# Reshaping a minibinder for a Schlafen AlbA-2 domain

The target is a Schlafen AlbA-2 domain-containing protein from the TACK group.

Target sequence: MIKLNKDDQCGIKMNAEELVRRISRGENLHTEFKENVENPESLAKSIVCFANTDGGQIIVGVSRNGEIIGVKDLDYLERLVDDVAFKCEPPVTVVVETVEIEGKKIVLVINVRSGLALTFIPSLIGPSG

Starting binder: RYELYDKMSPKGKKQYIAKAKEFLKAIDAALKNDGDDPVKRKRLEAQKEAFEDFIDEHEAEEQ

Predicted starting complex, target first:
Amino acid sequence: MIKLNKDDQCGIKMNAEELVRRISRGENLHTEFKENVENPESLAKSIVCFANTDGGQIIVGVSRNGEIIGVKDLDYLERLVDDVAFKCEPPVTVVVETVEIEGKKIVLVINVRSGLALTFIPSLIGPSG
Amino acid sequence: RYELYDKMSPKGKKQYIAKAKEFLKAIDAALKNDGDDPVKRKRLEAQKEAFEDFIDEHEAEEQ
Repeated sequence: MIKLNKDDQCGIKMNAEELVRRISRGENLHTEFKENVENPESLAKSIVCFANTDGGQIIVGVSRNGEIIGVKDLDYLERLVDDVAFKCEPPVTVVVETVEIEGKKIVLVINVRSGLALTFIPSLIGPSG
Repeated sequence: RYELYDKMSPKGKKQYIAKAKEFLKAIDAALKNDGDDPVKRKRLEAQKEAFEDFIDEHEAEEQ
């Protein structure tokens, strides 16, 4: 048993001030905003693109204009990200961080590292069936 | 670390390059469809370059 209460103990991720600054700079070659994830295929395309290039961050809970909206179902989103990353060919290792902004809004940051091997999207990504 | 290509058999490497060429076609199609977002376009162009460089570097090994 490592810890009982990690929300109270340690904010070891990117701090909120740094994230807000990055968001204010807008999307770029290494930073993509997503308001939400409605389409797992769209998420897979973004992950694969970063894996095949120089890496980057997908910041979920932010509009295209940089407005911080927050995510609504963090547990579902985290599981979806893991599922999508695992289904890439080969699987992509991502590092997921959560950042609380203004004490109320949770933004999810998906860190995708560049790989040397080319990565492909599976032809079918889990449609609800 | 990802070293999947280097450890593939010669036949596996040929199939991998063929798959990369197919994916390159999908990237070109996406560039036609998403040309009005300059940031998305730059990301697709960077990905295209990565695939072209890989294919060029390794296609001679296939033969």

Structures and binding effects here are all computational predictions, not experimental measurements.

## Helices 1 and 2 alongside helix 3

What happens with Y16→N in the binder's helix 2 and Q47→E in helix 3?

Prediction: Computed binding goes down sharply, and no reliable pose emerges. In the starting design, our first baseline, Y16 hydrogen-bonds to the backbone of target L118 and packs against L118 and F120. Binder Q47 rests on target C49 and N52, hydrogen-bonding to the latter. Losing the ring or replacing the amide with a charge could be responsible.

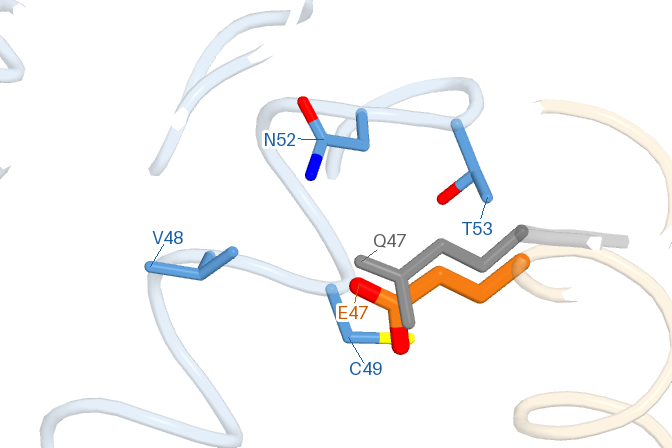
Q47→E beside target C49 and N52, with the old side chain gray, the new one orange and target residues blue. The close-ups each come from a single predicted structure, whose polar contacts are dashed; the discussion ignores those that don't recur across predictions.

What about L4→E in helix 1 with K42→Q in helix 3?

Prediction: The predicted effect is positive, and the pair enters the baseline. Position 4 gives up its contact with target P90. Q42 settles against target L29, which the lysine only grazed, and binder A46 picks up target T53. A neutral side chain may suit that leucine better, though neither swap is tested alone.

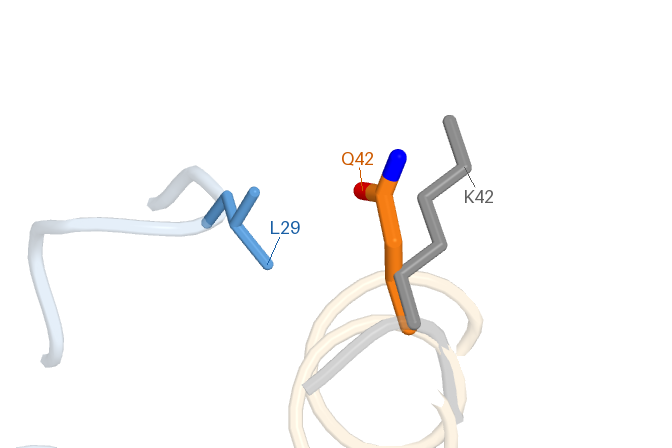
K42→Q next to target L29.

## Helix 3 and the binder's N-terminus

How do V39→A and R43→Y fare in helix 3?

Prediction: The predicted effect is strongly negative, leaving the pose uncertain. Binder V39 normally lies against target E27 and N28. R43 forms a salt bridge with target E32, hydrogen-bonds to the backbone of N28 and T31, and packs on L29 and F50. Tyrosine cannot supply that charge, and alanine covers less surface than valine.

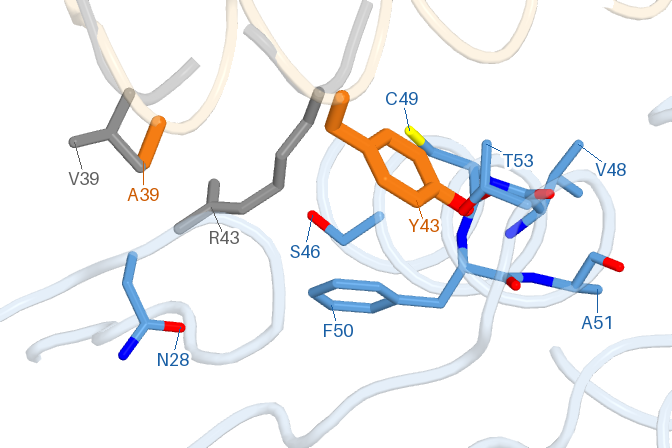
R43→Y and V39→A, laid onto the earlier design's pose, near target N28, C49 and F50.

What do Q47→N and F54→I do along the same helix?

Prediction: Computed binding drops steeply, without a dependable pose. Asparagine keeps the amide but is one carbon shorter, so it may not reach target N52. Isoleucine removes the ring that leaned on target L118.

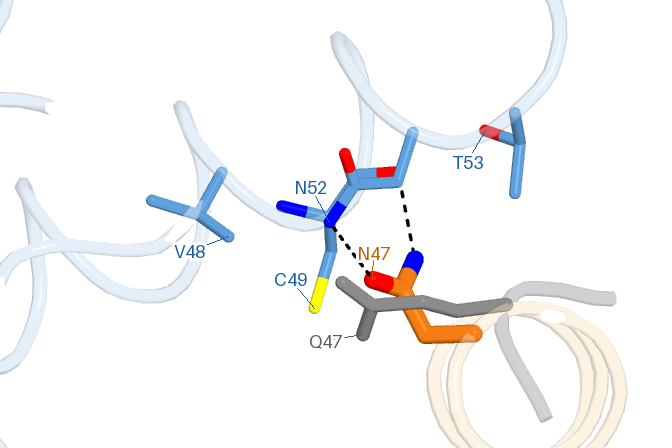
Q47→N near target C49, N52 and T53.

And R43→N together with A46→V?

Prediction: Again computed binding goes far down, and the binder cannot be placed with confidence. Asparagine lacks the reach and charge of arginine for target E32, while the branched valine may crowd target T53.

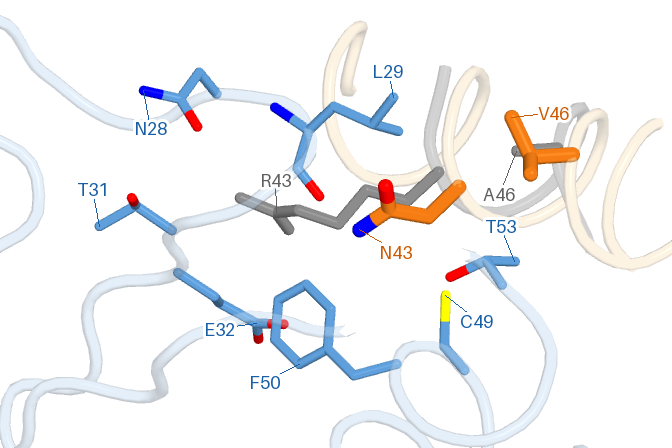
R43→N and A46→V among target N28, E32, F50 and T53.

What follows from Y2→F in the N-terminal loop plus Q47→R?

Prediction: A large negative effect is predicted, with no trustworthy pose. Binder Y2 lies across target L116, A117 and L118, and phenylalanine removes only its hydroxyl. Putting a long, charged arginine beside target N52 looks more disruptive, although this step cannot separate the two.

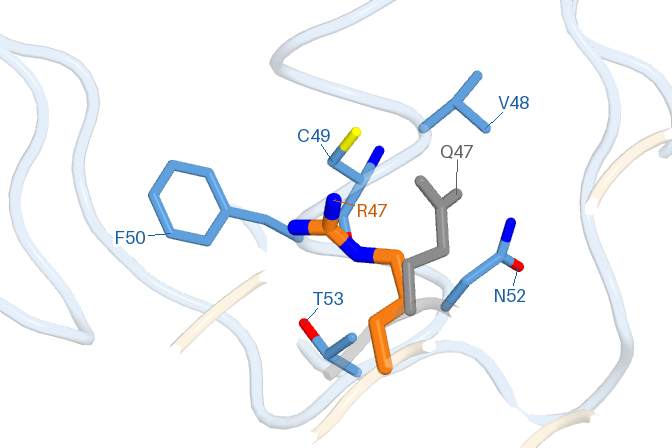
Q47→R near target C49, F50 and N52.

## Aromatics around target L118 and F120

What is the effect of Y2→T with F51→Y in helix 3?

Prediction: Computed binding falls a long way, and the pose is unresolved. Binder F51 nestles against target N52, L118 and F120, a largely nonpolar spot where an added hydroxyl may find no partner. Threonine also offers the target loop much less surface than Y2.

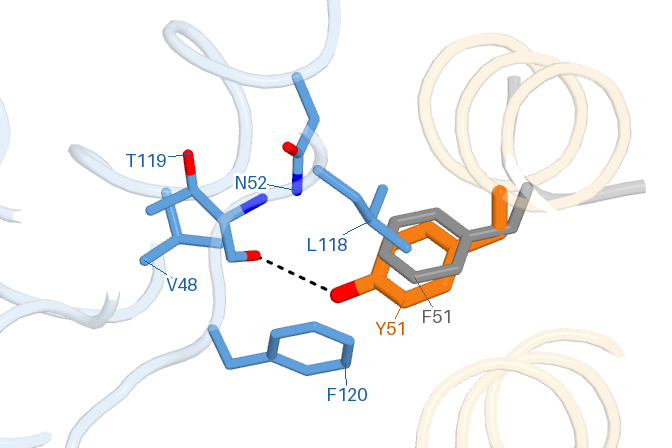
F51→Y beside target N52, L118 and F120.

How does the design respond to Y2→A and, in helix 2, A20→W?

Prediction: The predicted effect is heavily negative, with no convincing placement. Binder A20 sits directly against target F120, probably leaving too little room for tryptophan. Alanine at position 2 meanwhile strips away the ring that covered the target loop.

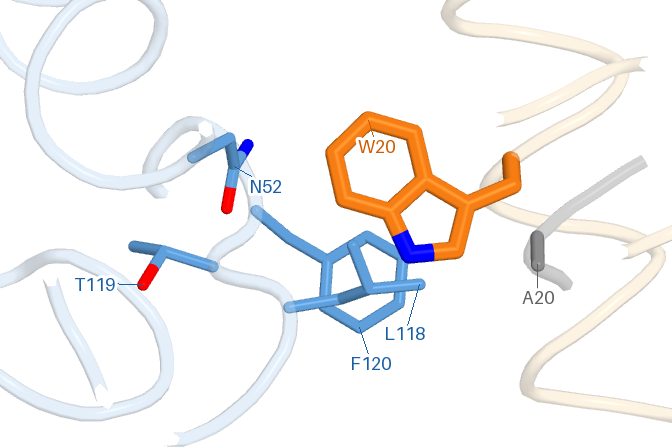
A20→W near target L118 and F120.

What if F51→Y is paired with F54→I?

Prediction: Computed binding plunges, again without a settled pose. Both phenylalanines touch target L118, so the pair alters that packing twice over. Each swap has now appeared in two losing pairs, but neither by itself.

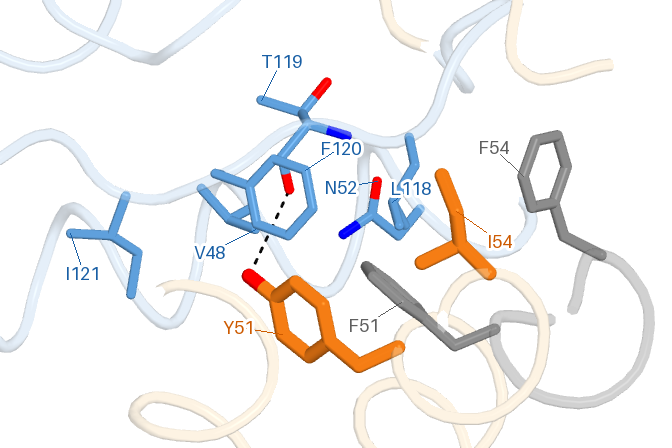
F51→Y and F54→I around target N52, L118 and F120.

What does F51→L do alone?

Prediction: Computed binding is essentially unchanged, and the baseline keeps F51. Leucine holds on to target L118 but loses N52 and F120, while binder A46 slips off target T53. A nonpolar side chain seems sufficient here, even without a ring.

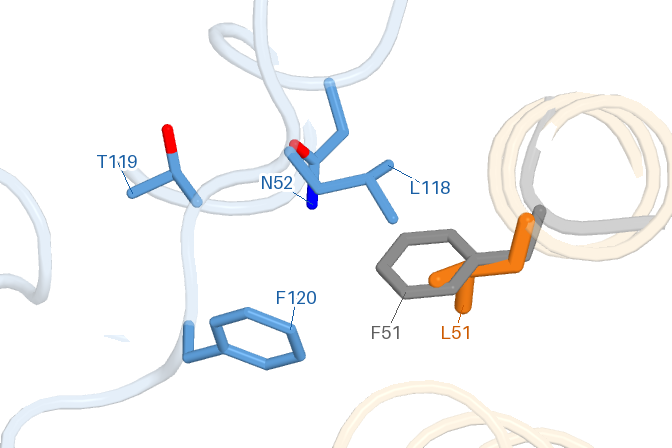
F51→L near target L118 and F120.

## The edges of the interface

How do Y2→M, Q42→N and A46→M work together?

Prediction: The predicted effect is negative. M2 touches only target A117, giving up L116 and L118. N42 still meets target L29, and M46 reaches both L29 and T53, while binder R43 trades L29 for C49. Thinner coverage of the target loop, or displacement of R43, may outweigh the added packing.

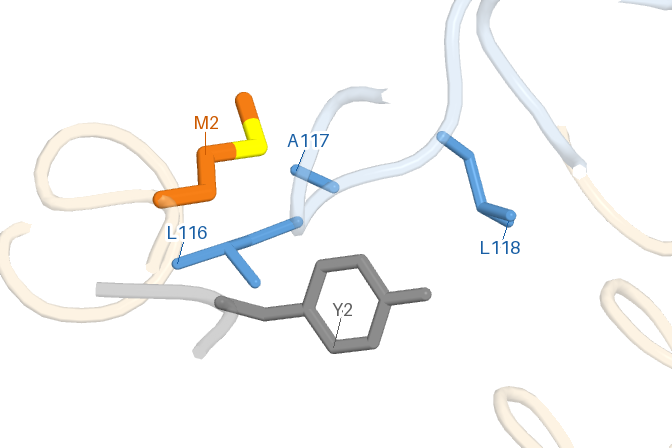
Y2→M beside target L116, A117 and L118.

What comes of K19→E in helix 2 with Q42→R?

Prediction: Computed binding goes down. Binder K19 forms a salt bridge with target E89 and packs against F120. Glutamate loses the bridge and hardly meets the ring, a plausible cost of putting an acid near another acid. R42 only skims target L29, as the original lysine did. Elsewhere, binder Y2 gains target P90 and binder Y16 loses its packing on L118.

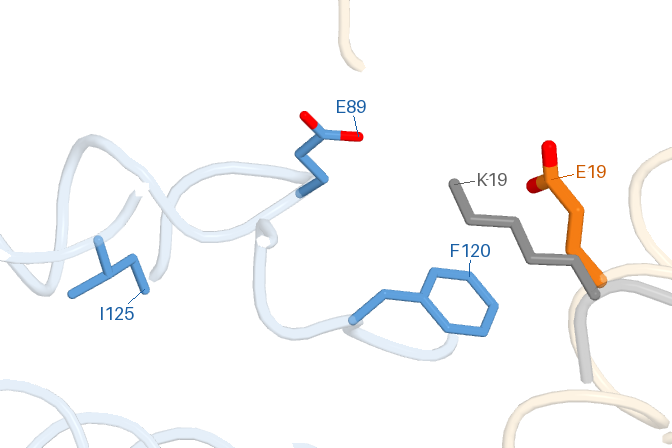
K19→E near target E89 and F120.

What does D6→R change in helix 1?

Prediction: Computed binding goes up, and R6 joins the baseline. Neither side chain has a lasting target contact, but binder Y2 gains a backbone-to-backbone hydrogen bond with target L116. The benefit seems indirect, and the contacts do not show how it arises.

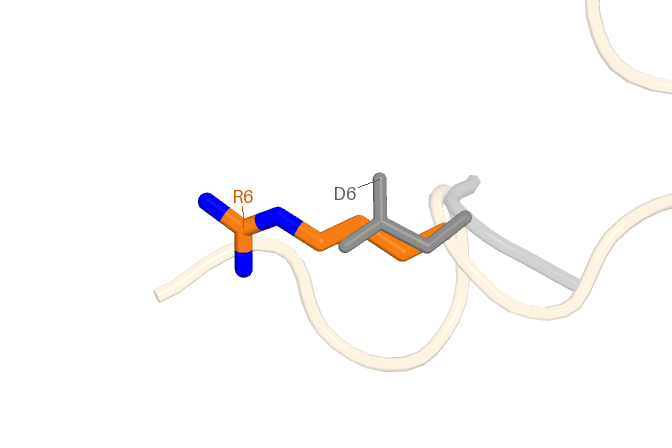
D6→R, with no target residue close enough to draw.

How do E22→K, A26→V and A30→D play out along helix 2?

Prediction: The predicted effect is positive, so all three carry forward. Positions 22 and 26 make no steady target contact before or after. D30 newly packs against target K45 and forms a salt bridge with it. That charge pairing is the most visible explanation, though its share is not isolated.

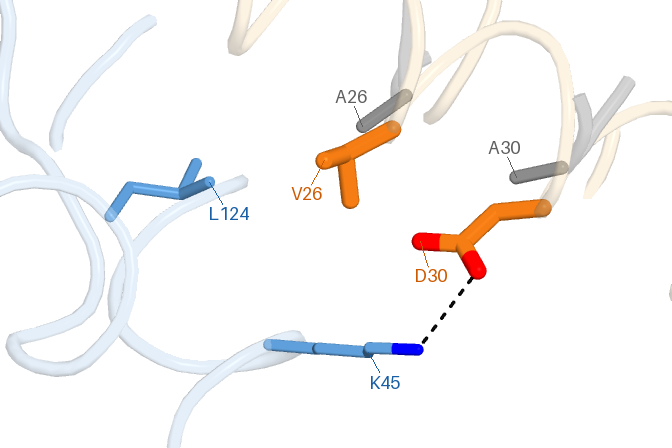
A30→D and A26→V with target K45 and L124.

## The middle of helix 2 and the far half of helix 3

What happens with Y16→W and A46→G?

Prediction: Computed binding goes down by a wide margin. W16 still packs on target L118 and F120 but lacks the tyrosine's hydrogen bond. Binder Y2 loses both its backbone bond to target L116 and its packing on L118, while binder Q42 and R43 gain contacts with target L29. G46, like the alanine in this baseline, scarcely reaches target T53. The bulkier ring may dislodge the N-terminus, or glycine may loosen helix 3.

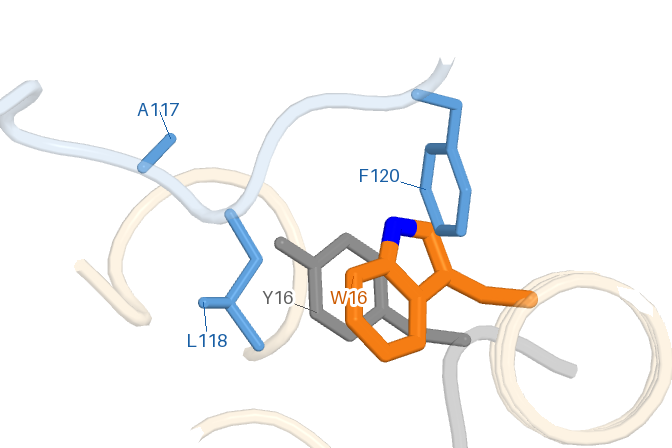
Y16→W against target A117, L118 and F120.

What about E49→R in helix 3?

Prediction: The predicted effect is neutral, and the swap is not kept. Position 49 has no stable target contact with either charge. Binder Q42 packs more closely on target L29, with no apparent benefit.

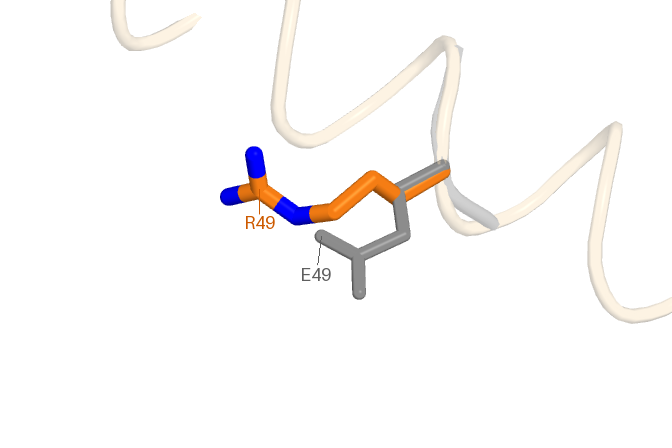
E49→R, with no target residue near enough to show.

What do Y16→Q and F54→V do together?

Prediction: Computed binding goes up, and both swaps enter the baseline. Q16 only brushes target L118 and F120, and V54 hardly reaches L118. The N-terminus rearranges: binder R1 and Y2 give up their respective packing and backbone bond with target L116. R1 now forms a salt bridge with target D54, and Y2 packs against target N52 and hydrogen-bonds to its backbone. Removing two rings may make room for this. Neither ring is indispensable, which suggests that the partner swaps mattered in the earlier Y16→N and F54→I steps.

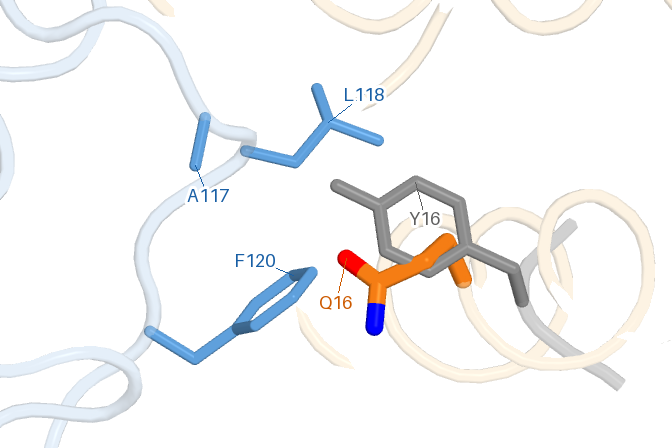
Y16→Q near target A117, L118 and F120.

## The whole interface

The best design carries L4→E, D6→R, Y16→Q, E22→K, A26→V, A30→D, K42→Q and F54→V. Its computed binding is far above the starting design's, and its interface is modelled with confidence.

Final binder: RYEEYRKMSPKGKKQQIAKAKKFLKVIDADLKNDGDDPVKRQRLEAQKEAFEDVIDEHEAEEQ

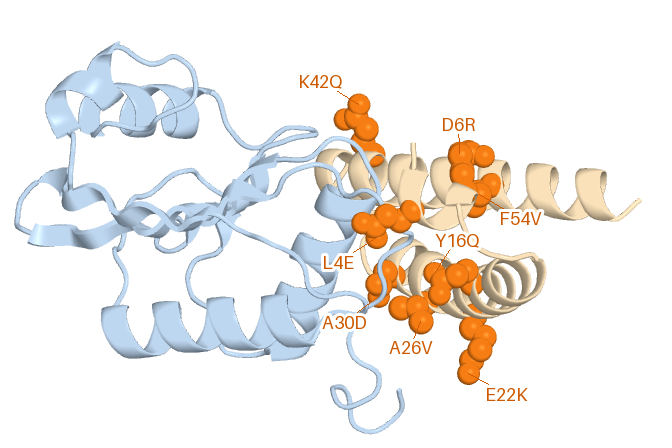
The final complex, with the target pale blue, the binder pale orange and side chains that differ from the start as orange spheres.

What does this target want? The predictions favor arginine at binder position 43, pairing with target E32 and the nearby backbone, and glutamine at 47, bonding to target N52. Every variant replacing either lost a reliable pose, though always alongside another swap.

Around target V48, L118 and F120, they favor nonpolar packing: binder F23, a small A20, and phenylalanine or leucine at 51. Tyrosine is favored at position 2, with binder E3, E4 and Y5 lying along target L116 to L118 in the final model. Smaller side chains at 16 and 54, tested as the Q16 and V54 pair, appear to leave room for that arrangement.

At the rim, the predictions favor complementary charges: binder R1 with target D54, K19 with target E89, D30 with target K45, and D37 with target R64, although D37 also sits near the like-charged target E27. Binder V39 and a neutral Q42 cover target E27 to L29.

On the evidence of combined swaps, avoid tryptophan at binder positions 16 and 20, an acid at 19, tyrosine at 51, and departures from Y2, R43, A46 or Q47.